# Side-chain replacements in a minibinder against bovine surfactant protein B

Target, the saposin B-type domain of Bos taurus pulmonary surfactant-associated protein B: QDSDCQLCMFVTTQAGNSSEQATPQAMRQACLGTWLDRQKCERFVEENAPRLQTLVSSGWDAHMACQALGTCAAPF

Starting design, a 78-residue minibinder: SLPVDEQVELIERLAKLAVENGSAALFKQALDVYIEAYPEADRKAKNTSSPKERARYEELMKRATKTIKDAFNAYAAQ

A model of the two together, with the target as the first chain:
């Protein structure tokens, strides 16, 4: 739960910093730098990267994108 | 699949209803349409040689993005 939010924000932030496109490859590369379970990170990216890429590419910050996808707590 | 114009109108309608009714389900429906429509609009804008058509898709992308962000922020303020 909390680790899913931390993974989402970490990979989204790192991919957005290193690429305007926030590509799935950039997100997968970010998993190499996580303090969390790398296999869990890679599976998370495989399942969510296209949606995250769309949100980041359209100008969403990482926290907002992760709240919208439901990986971080949100009011809805 | 709906034309991008109609997808953006659907996003706007769903987002308005989501905020009016406090409905997470309606917001998630609007978000699902947005996630499908934005990359399609971007692809069409990049594939056209018509500056007018490109500007139209770019405006649709801006409208949809503002709509979703405004709806999300309305929920966050609650």
């Amino acid at each position: 739960q909390d680790s899913d939010c931390q993974l989402c924000m970490f990979v989204t932030t790192q991919a957005g910093n290193s690429s305007e496109q926030a590509t799935p490859q950039a997100m997968r590369q970010a998993c190499l730098g996580t303090w969390l379970d790398r296999q869990k990170c890679e599976r998370f990216v495989e399942e969510n990267a296209p949606r995250l890429q769309t949100l980041v590419s359209s100008g969403w910050d990482a926290h907002m994108a992760c709240q919208a996808l439901g990986t971080c707590a949100a009011p809805f | 699949s709906l034309p991008v114009d109609e997808q953006v109108e659907l996003i706007e309608r769903l987002a308005k209803l989501a905020v009016e009714n406090g409905s997470a389900a309606l917001f998630k429906q609007a978000l699902d349409v947005y996630i499908e429509a934005y990359p399609e609009a971007d692809r069409k804008a990049k594939n056209t040689s018509s500056p007018k058509e490109r500007a139209r898709y770019e405006e649709l992308m801006k409208r949809a993005t503002k709509t979703i962000k405004d709806a999300f922020n309305a929920y966050a303020a609650q």

The site on the target comprised a helical stretch bearing Arg51, Thr54, Leu55 and Ser58, a loop carrying Trp60, a helical stretch bearing Met64, Gln67 and Ala68, and the terminal loop residues Pro75 and Phe76. The binder faced it with helices 2 and 3.

All structures and effects on binding were computed, and none was measured. Each candidate carried one replacement in the binder and was compared with the template, the best design up to that point.

## Helix 2 and its target partners

The F27L candidate was predicted to bind worse than the starting design. Binder Phe27 had rested against target Phe76, but the leucine variant could not be placed reliably on the target, so its contacts offered no explanation. Phenylalanine was retained.

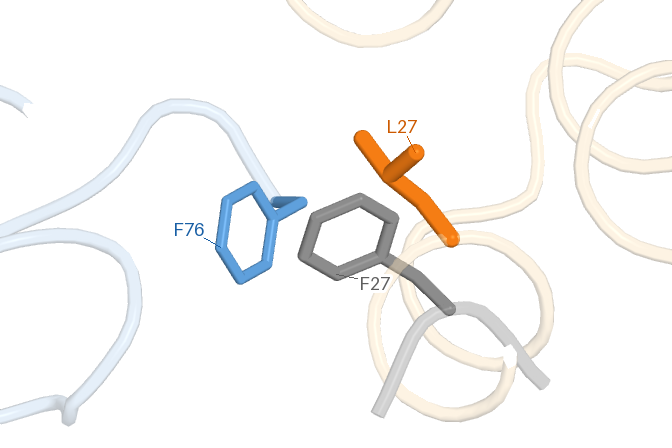
F27L beside target Phe76, with the old side chain in gray, the new one in orange and the target in blue. These views use one predicted model apiece and draw its polar contacts as dashes; the text follows the consensus of the predictions, so the two can differ.

With I35L, predicted affinity was higher, and this candidate became the template. Isoleucine had touched only target Arg51, whereas leucine also reached Thr54 and Leu55, although binder Tyr34 lost its contact with target Leu55. Moving the branch point farther from the backbone probably spread the same nonpolar volume more effectively over the target helix.

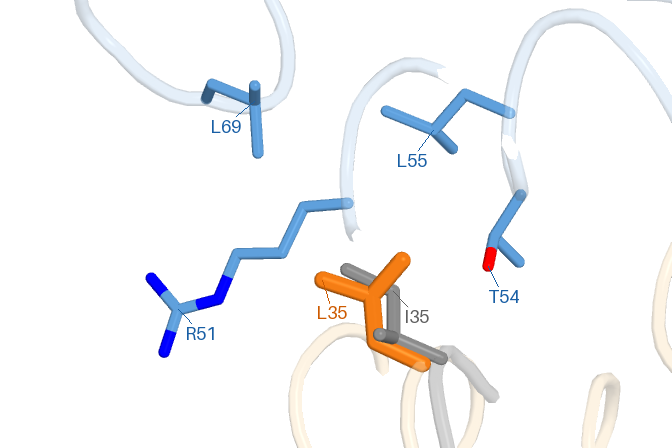
I35L with target Arg51, Thr54, Leu55 and Leu69.

P39T left predicted affinity about the same and was not adopted. Proline had lain against target Thr54, which threonine only grazed, while binder Tyr75 gained a contact with target Pro75. Even a light touch at position 39 may have been sufficient.

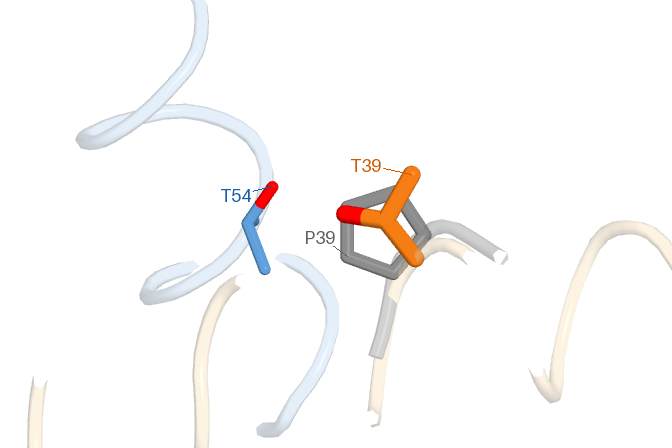
P39T beside target Thr54.

The modelled interface deteriorated slightly with F27Q, which was set aside. Glutamine still met target Phe76, and new contacts linked binder Leu31 to target Trp60 and binder Tyr34 to target Leu55 and Trp60. A polar amide was plausibly a poorer partner for the target's phenyl ring, despite these gains.

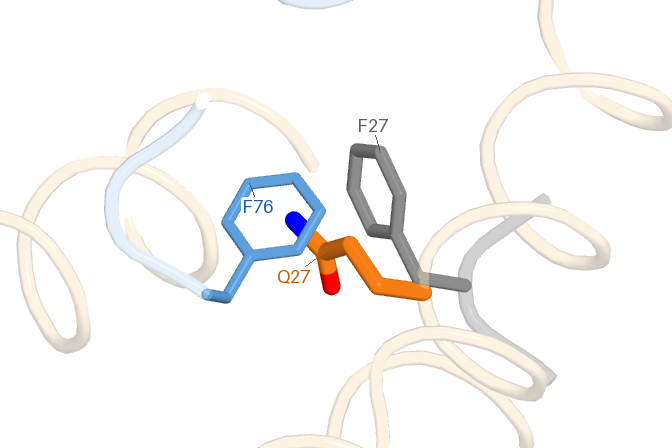
F27Q beside target Phe76.

## Helix 3 and the target loops

I68M was predicted to bind better and was carried forward. Both side chains contacted target Trp60, and binder Tyr34 regained target Leu55. The flexible, polarizable methionine may have fitted the indole ring more closely than the β-branched isoleucine.

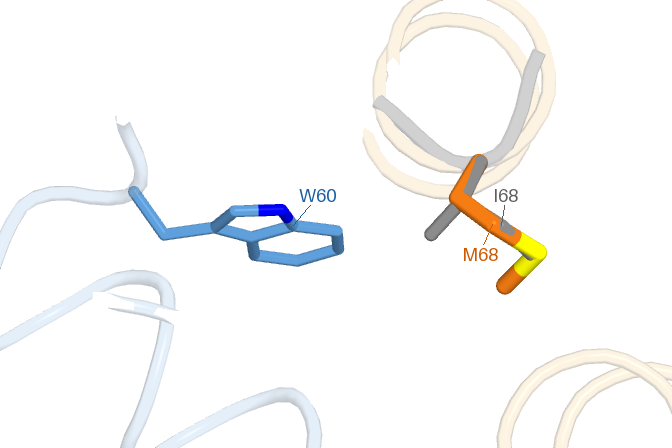
I68M beside target Trp60.

Y75V improved the modelled interface and entered the template. Valine kept the contact that tyrosine had made with target Phe76, and the neighbouring binder Ala76 now reached that ring too. This suggested that an aliphatic group suited the position better than a bulky phenol.

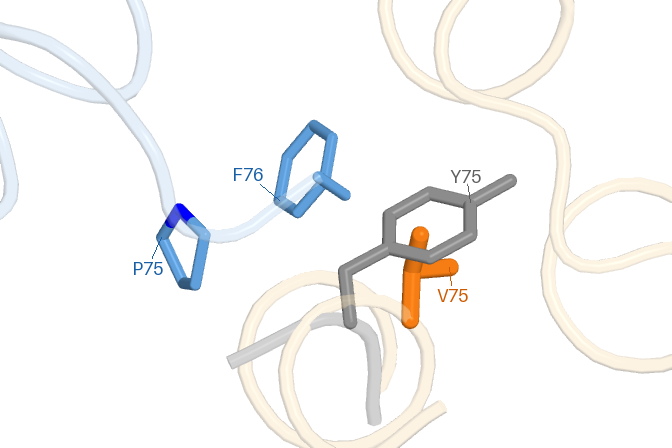
Y75V with target Pro75 and Phe76.

For A76L, predicted affinity was essentially unchanged, and alanine stayed. Alanine had sat against target Pro75 and Phe76, whereas leucine merely brushed target Gln67, Ala68, Ala74 and Pro75. Binder Phe72 gained target Trp60, but binder Ala24, Phe27 and Phe72 all lost target Phe76. The added bulk appeared to rearrange contacts without net benefit.

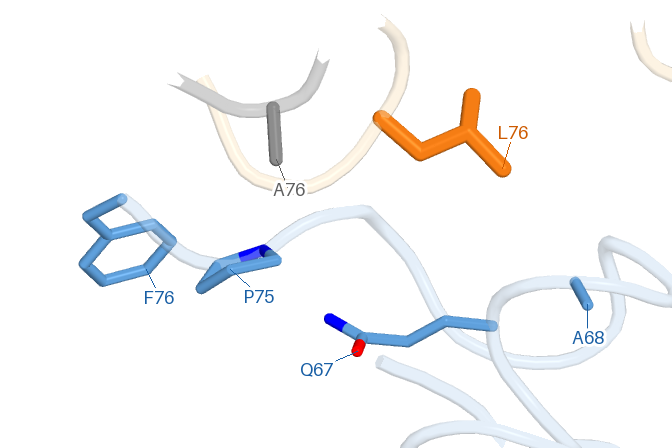
A76L with target Gln67, Ala68, Pro75 and Phe76.

The V75L candidate had higher predicted affinity and became the template. Leucine, like valine, contacted target Phe76. Binder Phe72 gained target Pro75, while binder Ala76 lost target Phe76. Leucine's longer reach and greater helix propensity could each have contributed.

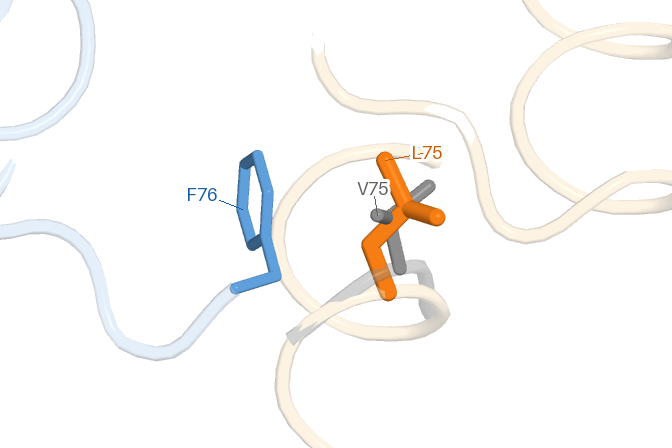
V75L beside target Phe76.

K69L was predicted to bind slightly better and was kept. Lysine had donated a hydrogen bond to the backbone of target Gly59 while lying against target Trp60 and Met64. Leucine preserved only the packing, and binder Phe72 lost target Ala68. Nonpolar contact therefore seemed to matter more here than the charge or the hydrogen bond.

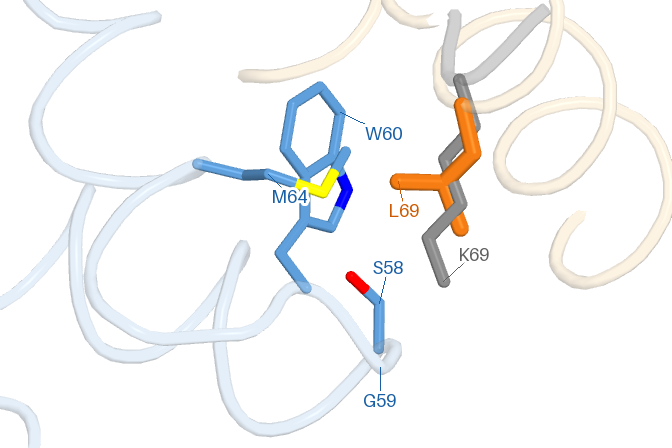
K69L with target Ser58, Gly59, Trp60 and Met64.

## The surfaces around target Thr54 and Met64

Predicted affinity was lower with P39S, so proline remained. Serine gave up the contact with target Thr54 and found no stable partner. Binder Leu69 also lost target Met64, although target Trp60 gained packing from binder Leu31 and a hydrogen bond from binder Tyr34. Lacking threonine's methyl group, serine may have offered too little nonpolar surface.

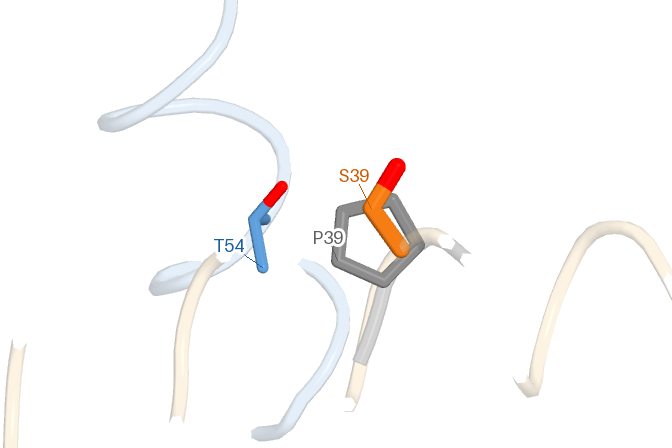
P39S beside target Thr54.

With F72M the modelled interface deteriorated, and the template was unchanged. Phenylalanine had spanned target Met64, Gln67, Pro75 and Phe76; methionine lost Pro75 from this set but added target Trp60 and Ala68. Binder Tyr34 gained a hydrogen bond to target Trp60, while binder Thr65 and Ala76 lost target Ser58 and Pro75, respectively. A flexible chain apparently could not substitute for the broad, rigid ring, even though it reached more widely.

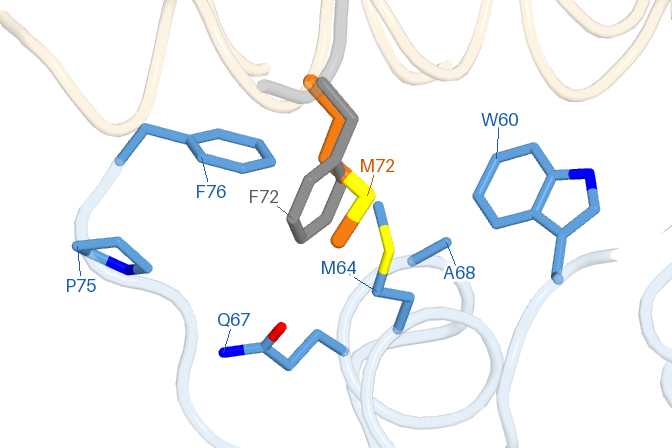
F72M with target Trp60, Met64, Gln67, Ala68, Pro75 and Phe76.

The Y38I candidate was predicted to bind better and became the template. Tyrosine had contacted target Thr54 and Ser58, and isoleucine kept only Thr54. Binder Tyr34, one helical turn away, gained a hydrogen bond to target Trp60. The smaller side chain may have let this neighbour settle more favorably against the target.

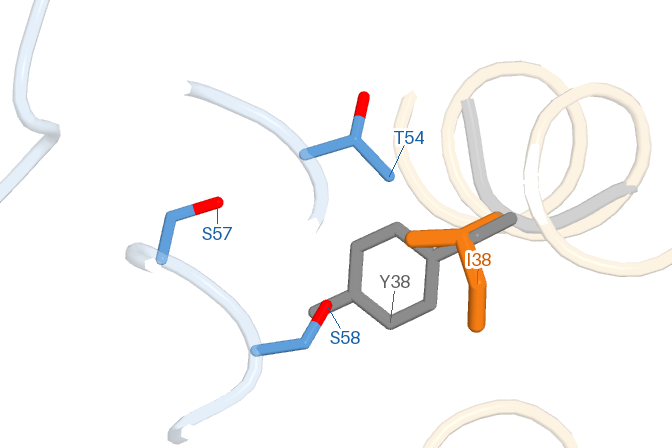
Y38I with target Thr54, Ser57 and Ser58.

## The binder rings beside target Phe76

On this template, F27L gave slightly lower predicted affinity and was not kept. Leucine maintained the contact with target Phe76, which binder Ala76 also reached, while binder Phe72 exchanged target Pro75 for Trp60 and Ala68. These shifts did not clearly account for the small decline.

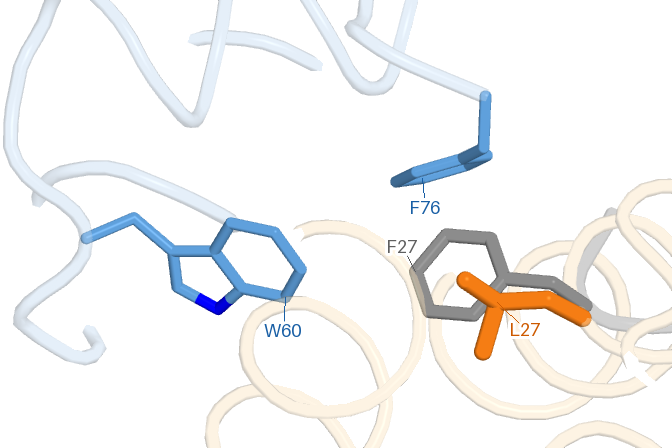
F27L with target Trp60 and Phe76.

F72L was predicted to bind worse, and phenylalanine was retained. Leucine held target Met64 and Phe76 but no longer reached Gln67 or Pro75. Target Ser58 also lost its hydrogen bond with binder Tyr34 and its contact with binder Thr65. Together with the methionine result, this suggested that the position needed the shape of the ring as well as its hydrophobicity.

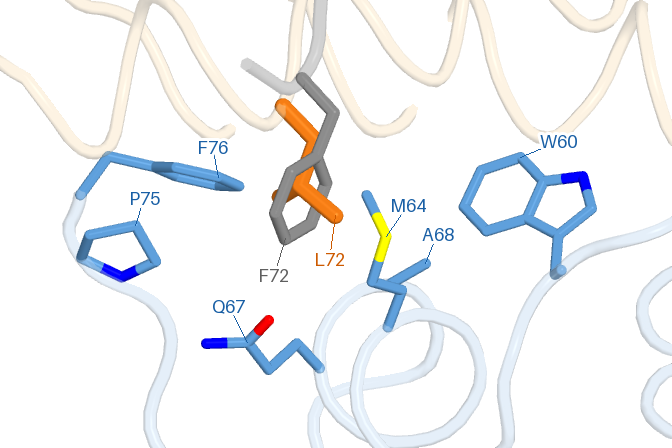
F72L with target Trp60, Met64, Gln67, Ala68, Pro75 and Phe76.

## Helix 2 from target Arg51 to Phe76

The modelled interface deteriorated with P39H, which was discarded. Unlike proline against target Thr54, histidine made no persistent contact, and target Ser58 lost its links to binder Tyr34 and Thr65. As with serine, lower predicted affinity accompanied complete separation from target Thr54, perhaps here because the polar ring fitted poorly.

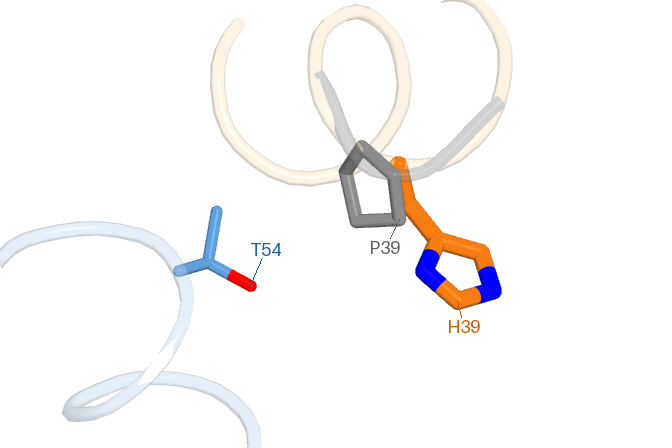
P39H beside target Thr54.

L35W lowered predicted affinity, and leucine stayed. Tryptophan contacted target Arg51 and Leu55 but not Thr54, which binder Pro39 also lost. Binder Tyr34 lost its hydrogen bond to target Ser58, and binder Leu69 parted from target Met64. Such scattered losses suggested that the indole was too large and displaced the binder.

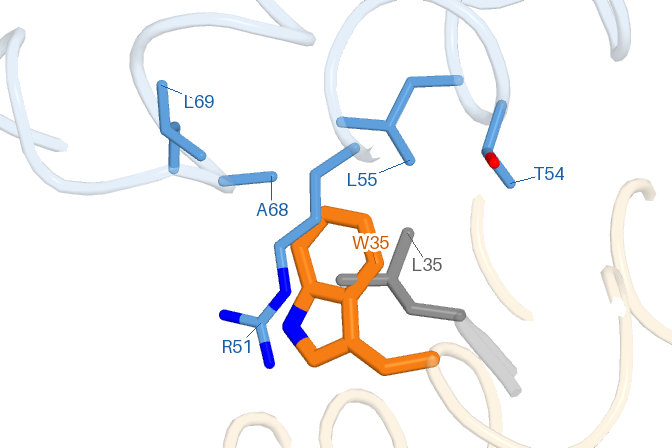
L35W with target Arg51, Thr54, Leu55, Ala68 and Leu69.

The F27I candidate was predicted to bind about as well as the template and was not adopted. Isoleucine kept the contact with target Phe76. Binder Phe72 traded target Gln67 and Pro75 for Trp60 and Ala68, and binder Tyr34 lost its hydrogen bond to target Ser58. A ring thus seemed dispensable at position 27, although the contacts did not explain why isoleucine fared better than leucine.

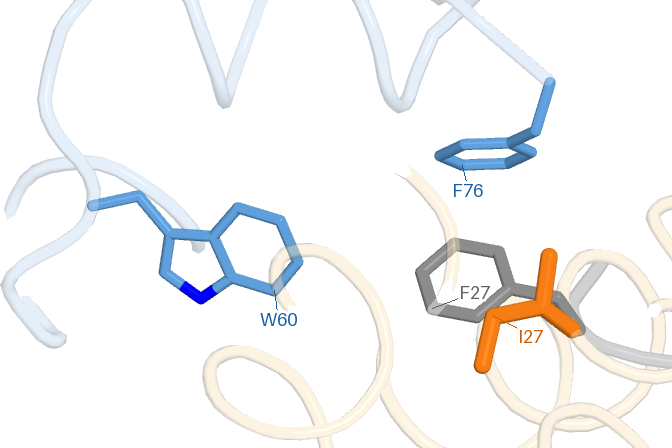
F27I with target Trp60 and Phe76.

A24I made no appreciable difference to predicted affinity, so alanine remained. Both residues touched target Phe76, and no other contact changed. The position apparently had room for a larger side chain but gained nothing from it.

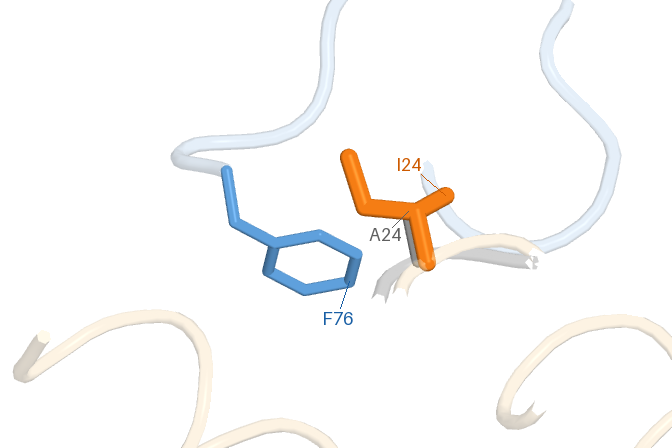
A24I beside target Phe76.

P39T, made on the current template, left predicted affinity about level and was not carried forward. Threonine again only skimmed target Thr54, where proline had packed. Target Ser58 lost its links to binder Tyr34 and Thr65, so the same losses were unlikely to explain the histidine result by themselves.

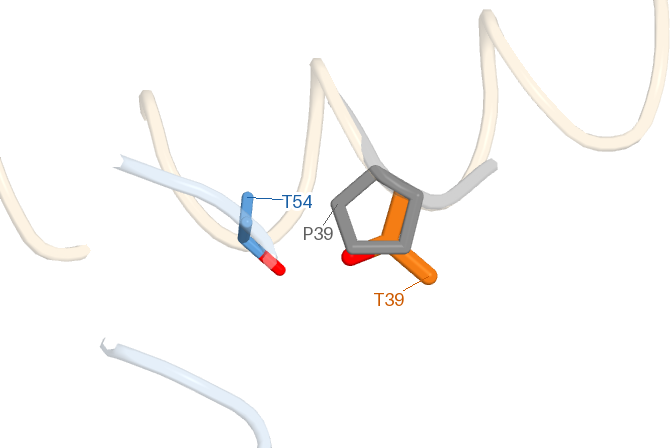
P39T beside target Thr54.

## The interface as a whole

The best design combined I35L, Y38I, I68M, K69L and Y75L, the last by way of valine. It was predicted to bind far better than the starting design, and its interface was modelled with confidence.

Final sequence: SLPVDEQVELIERLAKLAVENGSAALFKQALDVYLEAIPEADRKAKNTSSPKERARYEELMKRATKTMLDAFNALAAQ

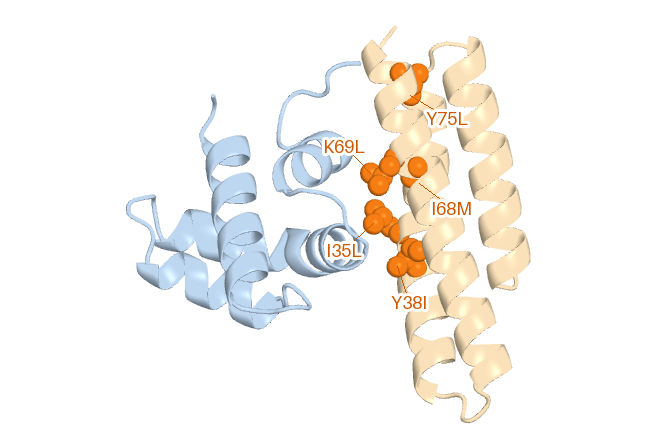
The final complex, with the target in pale blue, the binder in pale orange and side chains that differ from the start as orange spheres.

The predictions favored a largely nonpolar binder face with side chains of well-matched size. Along the target helix bearing Arg51, Thr54 and Leu55, they favored leucine at binder position 35, isoleucine at 38 and proline at 39, where threonine was tolerated. Binder Leu31 contacted target Ala68, and binder Tyr34 formed hydrogen bonds with target Ser58 and Trp60, but neither position was varied.

On helix 3, the predictions favored methionine at 68 against target Trp60 and, slightly, leucine at 69 against target Trp60 and Met64. Binder Phe72, bridging target Met64 and Gln67 to the terminal loop, was preferred to both alternatives. Target Phe76 was best served by leucine at binder position 75 and phenylalanine or isoleucine at 27, while extra bulk at 24 or 76 brought no predicted gain.

The choices to avoid, according to the predictions, were tryptophan at binder position 35, serine or histidine at 39, methionine or leucine at 72, and leucine or, more mildly, glutamine at 27. Tyrosine at 38 and 75 was likewise less favored than the smaller aliphatic residues that replaced it.